# Editing a nanobody against a Halomonas anti-anti-sigma factor

The target is an anti-anti-sigma factor from Halomonas, or possibly one domain of it: MTRLLSLSQLSLKASQNTLCVTGDVGMDAAAELAAAGKKWLQATEQRDVAFDFNGVHKASSAVISVLFEWMRTCQSRSITVNAVTLSAPLERLALLSEIESLIHPPTLAR

The starting nanobody, numbered sequentially along its chain: QVQLVETGGGLVQPGGSLRLSCTASGFSIEYFATTWYRQAPGKQRELVAVIFAADGETNYTDSVRGRFTISRDNTKNMVYLQMNSLKPEDTAVYYCNVLFFGSWGQGTQVTVSS

The predicted pose of the binder on its target:
């Protein structure tokens, strides 16, 4: 178990191939969380990983943004994400965000 | 390599039944919300059904509620869509998709015709 980030309301730990997030991911903490996990994903020799967000009970767009940044990092390094464990509210928010993108692509102003 | 394959489509009479299968390889489907979508000619792709990984709950678009059932078999790494009381308006190509999965499969054609 390796501690990658420890804030008063949030921790990020790596255990073998799993990034484990526990706590409250506010807007200020989201950037630090995203960066810490990305740094680990860029340095890891693991070819498959998992993300465990079961300890994140508050669903927010900040958490979803962190998830997608880590997914993009894995894609760029050909790392397989074999599991993403989310709380029920967070899973629903993530799915709604993805459904909107798949059915109604973002509209570009201009 | 990570892949989703839809099977089980075909031609069926109104009132008939079909069971679609979504087979995953390269990852464990049980950890991801899985969704069935469909696209009829000239229409946008629409959500049909979802099964959530976190709590196993399901939800359906209104036009199929009570007729379609989504289910998961983790030992076979598969998700199913049982379609009963089929109507001509159910005619479409059906696709499965997994949360955070970056691509679509070929889909499976369902045609409901007299």
């Amino acid at each position: 178990m390796t501690r990658l980030l420890s804030l008063s309301q949030l921790s990020l730990k790596a255990s073998q191939n799993t990034l484990c997030v526990t706590g409250d991911v506010g807007m200020d903490a989201a950037a630090e969380l995203a960066a810490a996990g990305k740094k680990w994903l860029q340095a890891t020799e693991q070819r498959d990983v998992a993300f465990d967000f079961n300890g994140v009970h508050k669903a927010s767009s900040a958490v979803i943004s962190v998830l997608f940044e880590w997914m993009r990092t894995c894609q760029s390094r050909s790392i397989t994400v074999n599991a993403v464990t989310l709380s029920a509210p967070l899973e629903r928010l993530a799915l709604l965000s993805e459904i909107e993108s798949l059915i109604h692509p973002p509209t570009l102003a201009r | 390599q990570v892949q989703l394959v839809e099977t089980g489509g075909g031609l069926v009479q109104p009132g008939g039944s079909l069971r679609l299968s979504c087979t995953a390889s390269g990852f464990s489907i049980e950890y991801f919300a899985t969704t069935w979508y469909r696209q009829a000619p000239g229409k946008q792709r629409e959500l049909v059904a979802v099964i959530f990984a976190a709590d196993g709950e399901t939800n359906y678009t209104d036009s199929v509620r009570g007729r379609f059932t989504i289910s998961r078999d983790n030992t076979k790494n598969m998700v199913y869509l049982q379609m009963n009381s089929l109507k001509p308006e159910d005619t479409a190509v059906y696709y499965c998709n997994v949360l955070f999965f970056g691509s679509w499969g070929q889909g499976t054609q369902v045609t409901v015709s007299s």

Nothing here is measured: every structure and outcome comes from a computational prediction.

## A53F/D55E/F100S

Q: In the binder's CDR2, Ala53 makes a backbone hydrogen bond to target Glu91, and Asp55 a salt bridge with target Arg92. In CDR3, Phe100 lies against target Phe68, Met71, Val84, Leu86 and Ala94. What does A53F/D55E/F100S do?

A: Predicted affinity falls sharply, and the model cannot place the binder reliably. Swapping a ring for serine in such greasy surroundings is a plausible cause, though all three edits are suspects.

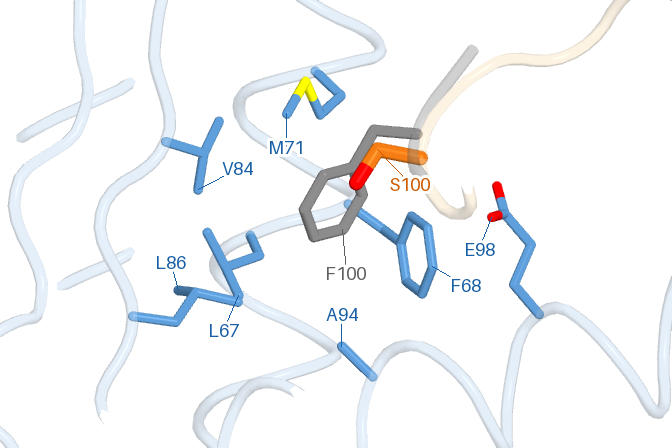
F100S overlaid on the parent pose near target Phe68 and Met71, with the old side chain gray, the new one orange and target residues blue. Dashes in these pictures mark polar contacts in a single prediction; the discussion ignores those that don't recur across predictions.

## Y31F

Q: Binder Tyr31, in CDR1, rests on target Ala83. Does removing its hydroxyl with Y31F matter?

A: The calculation is indifferent, so the parent sequence stays. Phe31 keeps the contact, suggesting that the hydroxyl adds little.

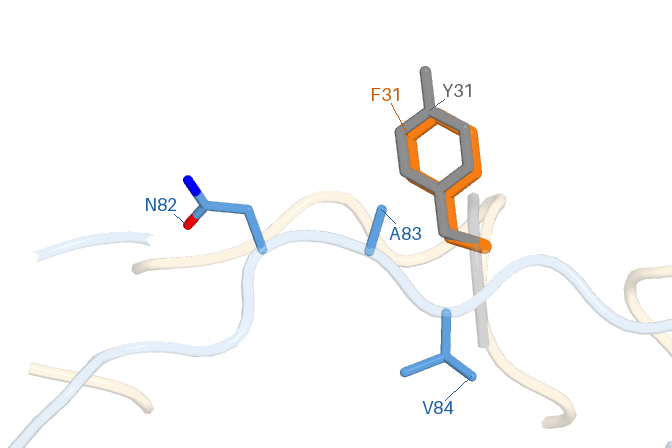
Y31F beside target Asn82, Ala83 and Val84.

## A33K

Q: Binder Ala33, also in CDR1, touches target Glu91 and hydrogen-bonds to it through the backbone. How does A33K fare?

A: It underperforms badly in silico, with no dependable binding mode. Lysine complements glutamate's charge, but probably needs more room than this site offers.

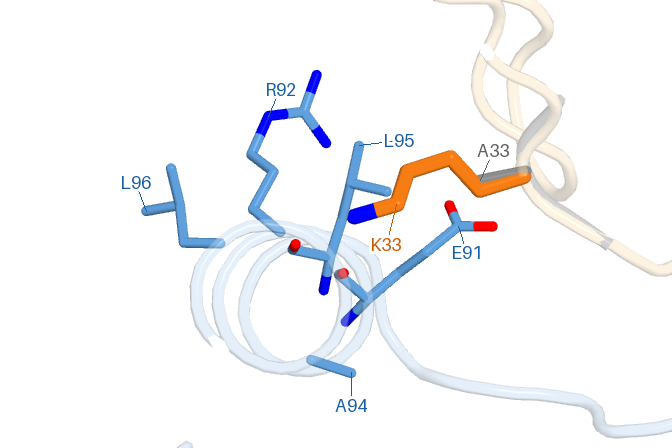
A33K overlaid on the parent pose near target Glu91 and Leu95.

## F52L/D55G/F100G

Q: Binder Phe52, in CDR2, covers target Glu91, Arg92 and Leu95. What follows when F52L/D55G/F100G replaces it, the salt-bridging Asp55 and the hydrophobic Phe100?

A: The variant is strongly disfavored by the calculation, and its placement is uncertain. Two rings and a charge disappear together, so no single loss can be blamed.

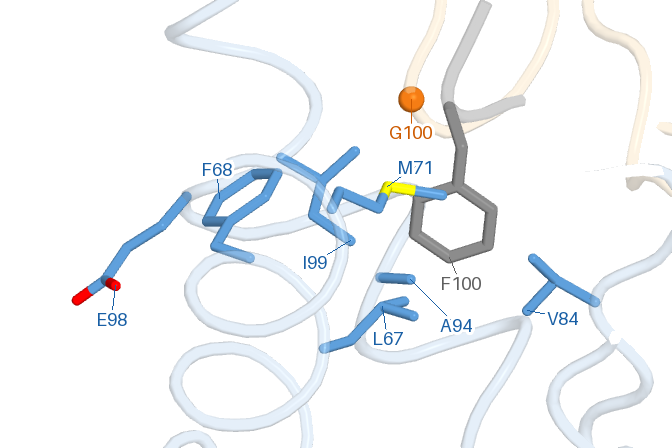
F100G near target Phe68, Met71 and Val84.

## F32L/F52Y/F101N

Q: Binder Phe32 lies along target Asn82, Ala83 and Val84, Phe52 covers target Glu91, Arg92 and Leu95, and Phe101 grazes target Glu98. What about F32L/F52Y/F101N?

A: Predicted affinity holds about level, and the edits are not kept. Tyr52 retains the old contacts, Leu32 reaches only Val84, and Asn101 stays marginal. Binder Thr35 newly meets target Leu95, so small gains and losses may cancel.

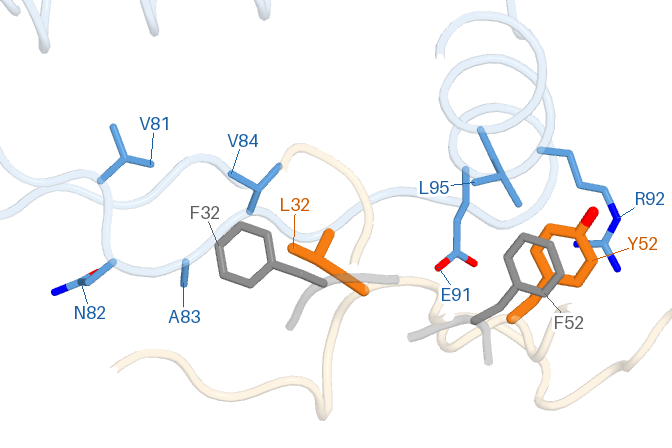
F52Y and F32L with target Val84, Glu91, Arg92 and Leu95.

## F100L

Q: Besides its hydrophobic contacts, binder Phe100 makes a backbone hydrogen bond to target Glu98. What happens with F100L alone?

A: It ties with the parent sequence in silico, and phenylalanine stays. Leu100 touches target Leu67, Phe68 and Val84 but loses the backbone bond. Binder Tyr37 and Asn97 now hydrogen-bond to Glu98, perhaps compensating for the smaller side chain.

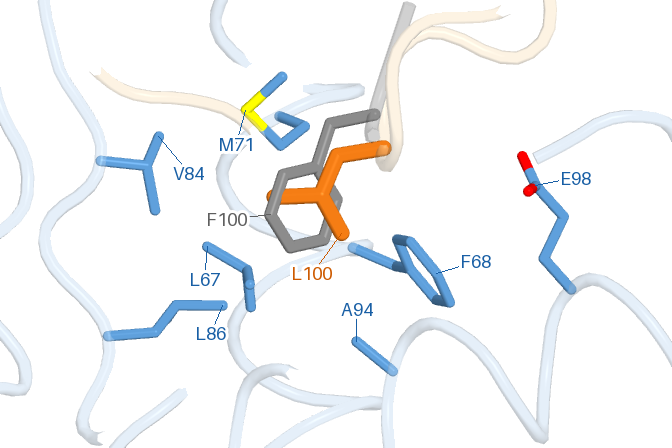
F100L among target Leu67, Phe68 and Val84.

## Y31L

Q: Back at binder Tyr31, which rests on target Ala83, what is the effect of Y31L?

A: Predicted affinity falls. Leu31 only skims target Asn82, Ala83 and Val84, and binder Tyr37 loses touch with target Ile103. Since phenylalanine is tolerated, a flat ring seems to suit this stretch best.

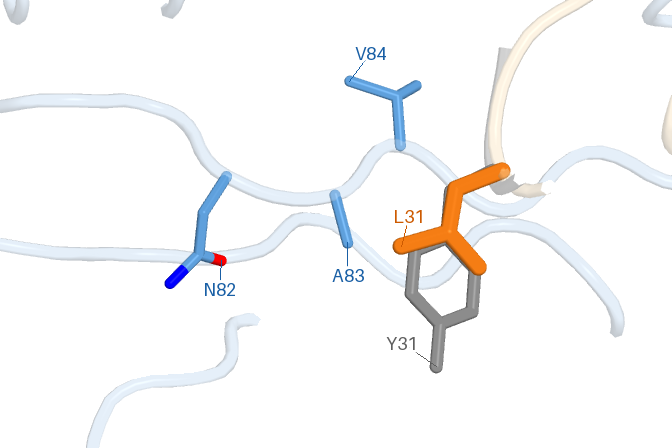
Y31L beside target Asn82, Ala83 and Val84.

## D55N/L99S/F100L

Q: Binder Leu99, in CDR3, sits against target Ala94, Leu95 and Glu98. How does D55N/L99S/F100L do, changing it along with Arg92's partner Asp55 and the neighboring Phe100?

A: It underperforms by a wide margin in silico and yields no trustworthy complex. F100L is neutral alone, so suspicion falls on the lost charge at 55, the lost hydrophobic bulk at 99, or the combination.

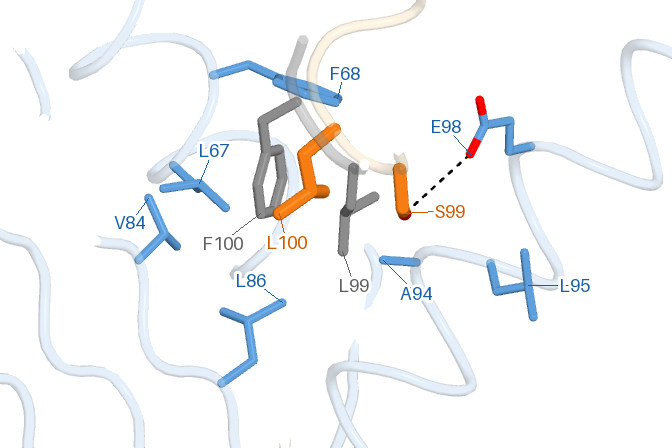
F100L and L99S near target Phe68, Ala94 and Leu95.

## A54P

Q: Binder Ala54, in CDR2, nestles against target Ala88 and Glu91, with a backbone hydrogen bond to the latter. What does A54P bring?

A: A steep fall in predicted affinity, with the docking unresolved. Proline has no backbone NH to offer the glutamate, and its ring may also crowd the site.

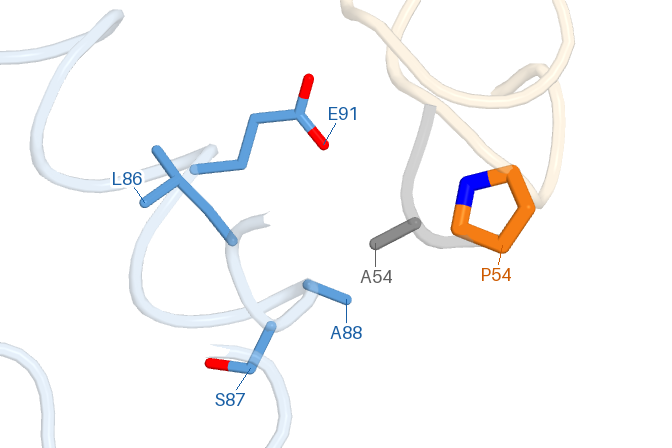
A54P near target Ala88 and Glu91.

## A54G/D55W/F100M

Q: Binder Ala54 and Asp55 engage target Glu91 and Arg92, while Phe100 occupies the patch around target Phe68. How is A54G/D55W/F100M received?

A: The calculation strongly disfavors it and settles on no clear arrangement. Tryptophan cannot form the salt bridge and glycine may loosen the loop, but the effects cannot be separated.

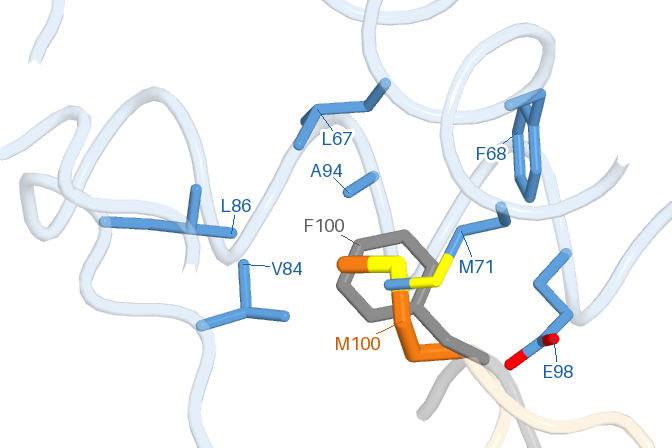
F100M overlaid on the parent pose near target Phe68, Met71 and Leu86.

## A54L

Q: What if A54L enlarges the binder alanine that touches target Ala88 and Glu91?

A: Predicted affinity drops steeply, leaving no credible placement. Leucine keeps the backbone NH, so the likely trouble is bulk where the loop presses close to the target helix.

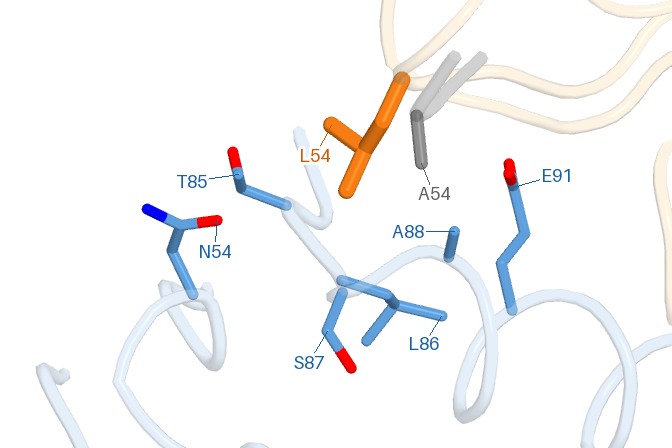
A54L overlaid on the parent pose near target Ser87, Ala88 and Glu91.

## N97H/L99F/F101N

Q: In the binder's CDR3, Asn97 brushes target Leu102, Leu99 contacts target Ala94, Leu95 and Glu98, and Phe101 brushes Glu98. Where does N97H/L99F/F101N land?

A: It underperforms in silico. His97 meets Glu98 and Phe99 adds target Phe68, but Asn101 finds no stable partner. Binder Phe100 also loses its backbone bond to Glu98, hinting that the added bulk displaces the loop.

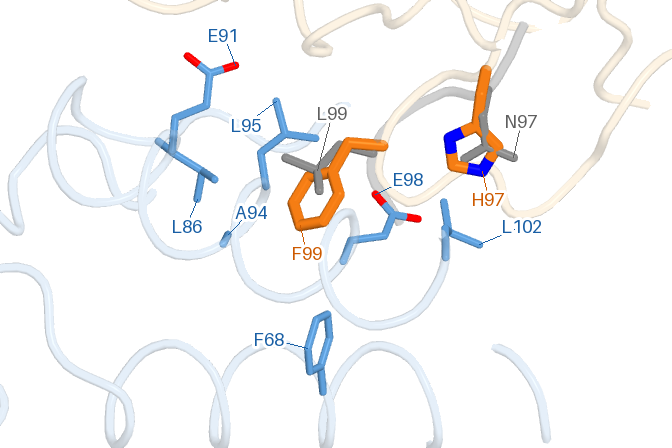
L99F and N97H near target Phe68, Leu95 and Glu98.

## F100Y

Q: Binder Phe100 is surrounded by target Phe68, Met71, Val84, Leu86 and Ala94. What comes of adding a hydroxyl with F100Y?

A: Predicted affinity rises, and this variant becomes the parent sequence. Tyr100 trades target Leu86 for Leu67 and keeps the backbone bond to Glu98. Binder Phe101 now reaches target Met71, while Tyr37 leaves target Ile103. No hydrogen bond appears for the hydroxyl, so subtly better seating may be responsible.

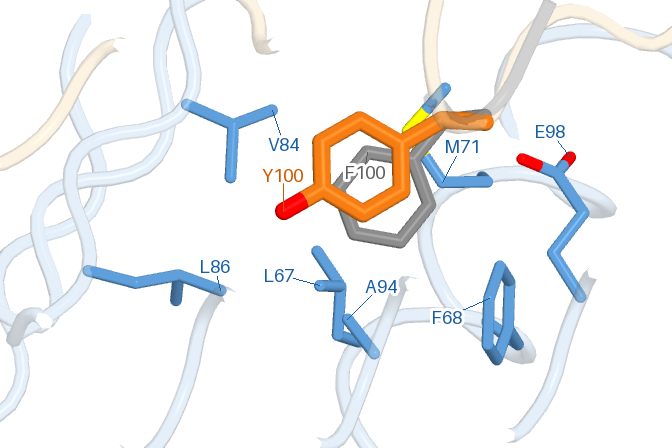
F100Y among target Leu67, Phe68, Met71 and Val84.

## L99H/Y100W/G102Y

Q: Binder Leu99 lies on target Ala94, Leu95 and Glu98, Tyr100 fills the hydrophobic patch, and Gly102 just reaches Glu98. How does L99H/Y100W/G102Y compare?

A: It is heavily disfavored by the calculation. His99 hydrogen-bonds to Glu98 and the backbone of Ala94 and Leu95, while Tyr102 merely grazes target Phe68. Trp100 gains target Leu86 but loses Met71, Val84 and the backbone bond to Glu98. The new polar contacts apparently cannot offset a poorer fit.

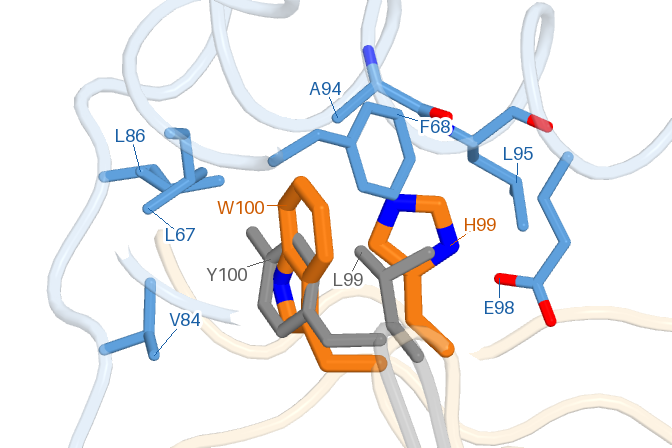
Y100W and L99H near target Phe68, Ala94 and Glu98.

## F32W/A33N/A54M

Q: Binder Phe32 lines target Asn82 through Val84, and Ala33 and Ala54 both touch target Glu91. What happens when F32W/A33N/A54M enlarges all three?

A: Predicted affinity plunges, and the binder's position is left in doubt. Crowding would fit the earlier single edits at 33 and 54, while Trp32's own effect is unknown.

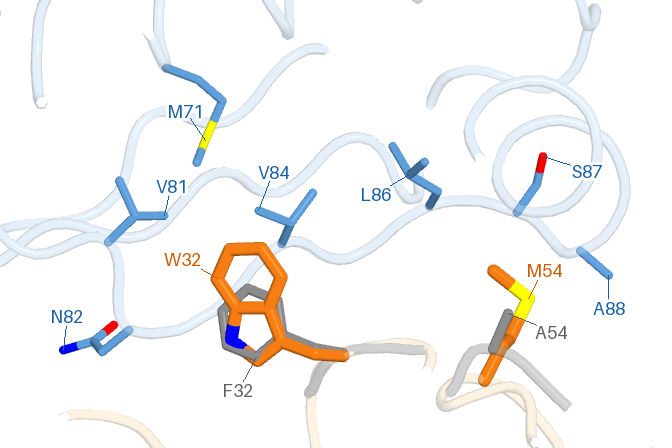
A54M and F32W overlaid on the parent pose near target Asn82, Val84 and Ala88.

## F52R/Y100H/F101L

Q: Binder Phe52 covers target Glu91, Arg92 and Leu95, Tyr100 sits by target Leu67 and Phe68, and Phe101 touches target Met71. What does F52R/Y100H/F101L do?

A: The variant badly underperforms in silico, with no convincing fit. Arg52 may repel Arg92, and histidine may be too polar for the patch, but neither is tested alone.

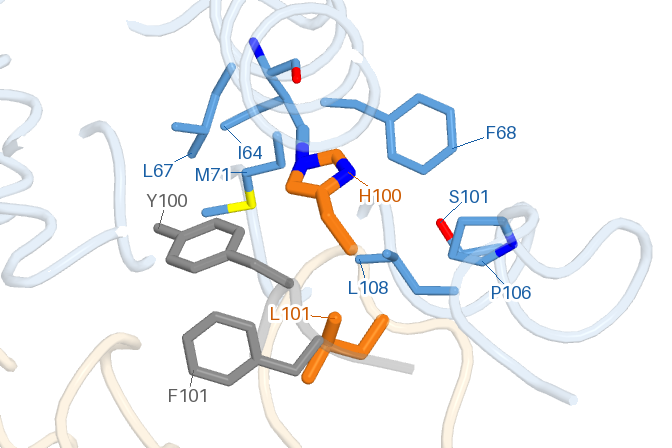
Y100H and F101L with target Leu67, Phe68 and Met71.

## V50I/A54Y/V98N

Q: Binder Val50, in CDR2, touches target Leu95, Ala54 abuts target Ala88 and Glu91, and Val98 lightly meets target Glu98. How does V50I/A54Y/V98N turn out?

A: The calculation disfavors it strongly and cannot dock it with assurance. Given A54L, the bulky Tyr54 is the leading suspect, though the other edits may contribute.

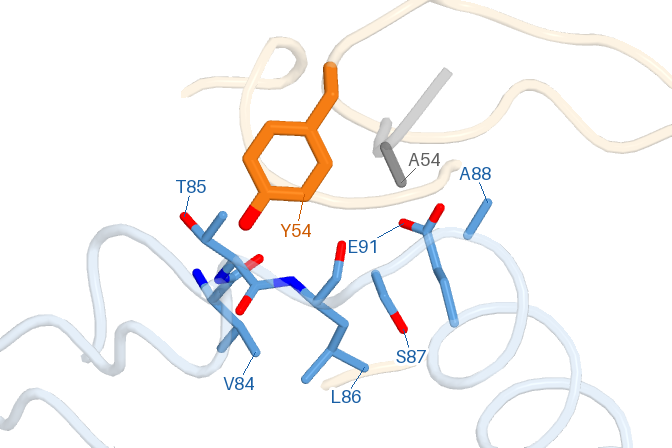
A54Y overlaid on the parent pose near target Ala88 and Glu91.

## Y100K

Q: Binder Tyr100 contacts target Leu67, Phe68, Met71, Val84 and Ala94, with its backbone bonded to Glu98. What is the effect of Y100K?

A: Predicted affinity falls a long way, and no reliable complex emerges. Despite the nearby glutamate, this side chain faces hydrophobic residues, where burying a charge is probably costly.

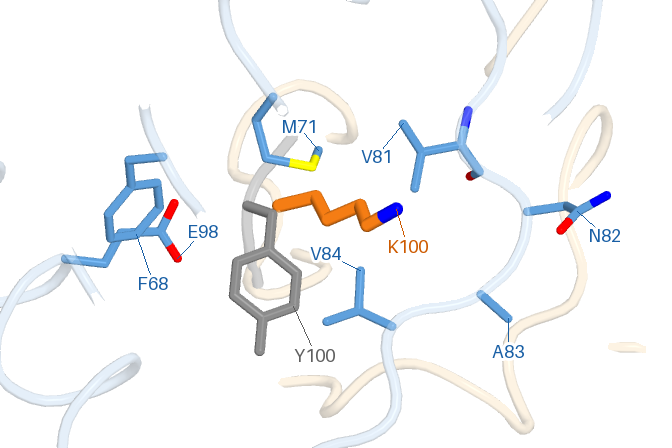
Y100K overlaid on the parent pose near target Phe68, Met71 and Glu98.

## F52W/Y100F/F101K

Q: Binder Phe52 spans target Glu91, Arg92 and Leu95, Tyr100 occupies the hydrophobic patch, and Phe101 leans on target Met71. What does F52W/Y100F/F101K give?

A: It outperforms the parent sequence in silico and replaces it. Trp52 meets the same partners with a broader ring. The restored Phe100 reaches both target Leu67 and Leu86 and keeps its bond to Glu98, while Lys101 hydrogen-bonds to the backbone of target Val81. Any of these could help, and none is isolated.

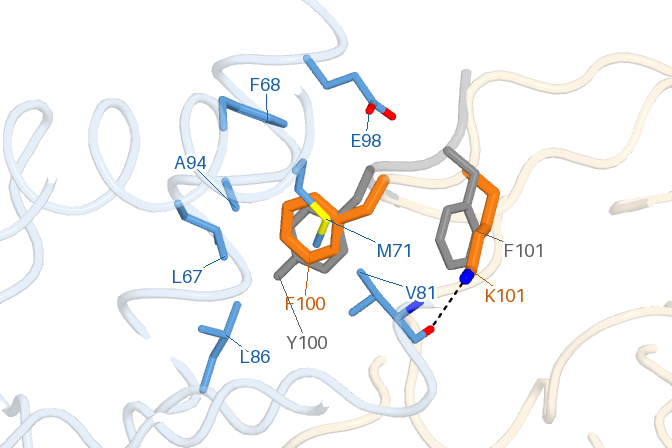
Y100F and F101K with target Leu67, Phe68, Val81 and Leu86.

## The final sequence

The best design overall differs from the start by F52W/F101K and outperforms it in silico, with moderate confidence in the modelled interface: QVQLVETGGGLVQPGGSLRLSCTASGFSIEYFATTWYRQAPGKQRELVAVIWAADGETNYTDSVRGRFTISRDNTKNMVYLQMNSLKPEDTAVYYCNVLFKGSWGQGTQVTVSS

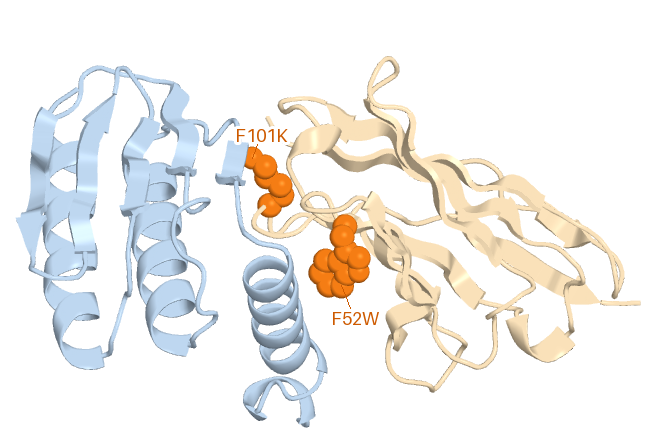
The whole final complex, with the target pale blue, the binder pale orange and the side chains that differ from the start as orange spheres.

## What this target wants from a binder

The predictions favor a phenylalanine or tyrosine at binder position 100, filling the patch around target Leu67, Phe68, Met71 and Val84 while its backbone bonds to Glu98. Leucine is tolerated, but lysine is strongly disfavored. Next door, the favored designs keep Leu99 against target Ala94 and Leu95. Position 101 appears more permissive, and lysine there can reach the target backbone.

Around target Glu91, the predictions favor small side chains and a close backbone approach. Binder Ala33, Ala53 and Ala54 fill that role, with the clearest evidence against lysine at 33 and proline or leucine at 54. The favored designs also have an aromatic ring at 52 over target Arg92 and Leu95, and Asp55 paired with Arg92. Every variant lacking that aspartate is disfavored, though each carries other edits too.

Along target Asn82 to Val84, the calculation prefers a ring at binder position 31, and accepts leucine at 32 in one combination. Above all, the predictions argue against crowding Glu91, putting charge into the hydrophobic patch, or giving up a snug CDR3 fit for extra polar contacts.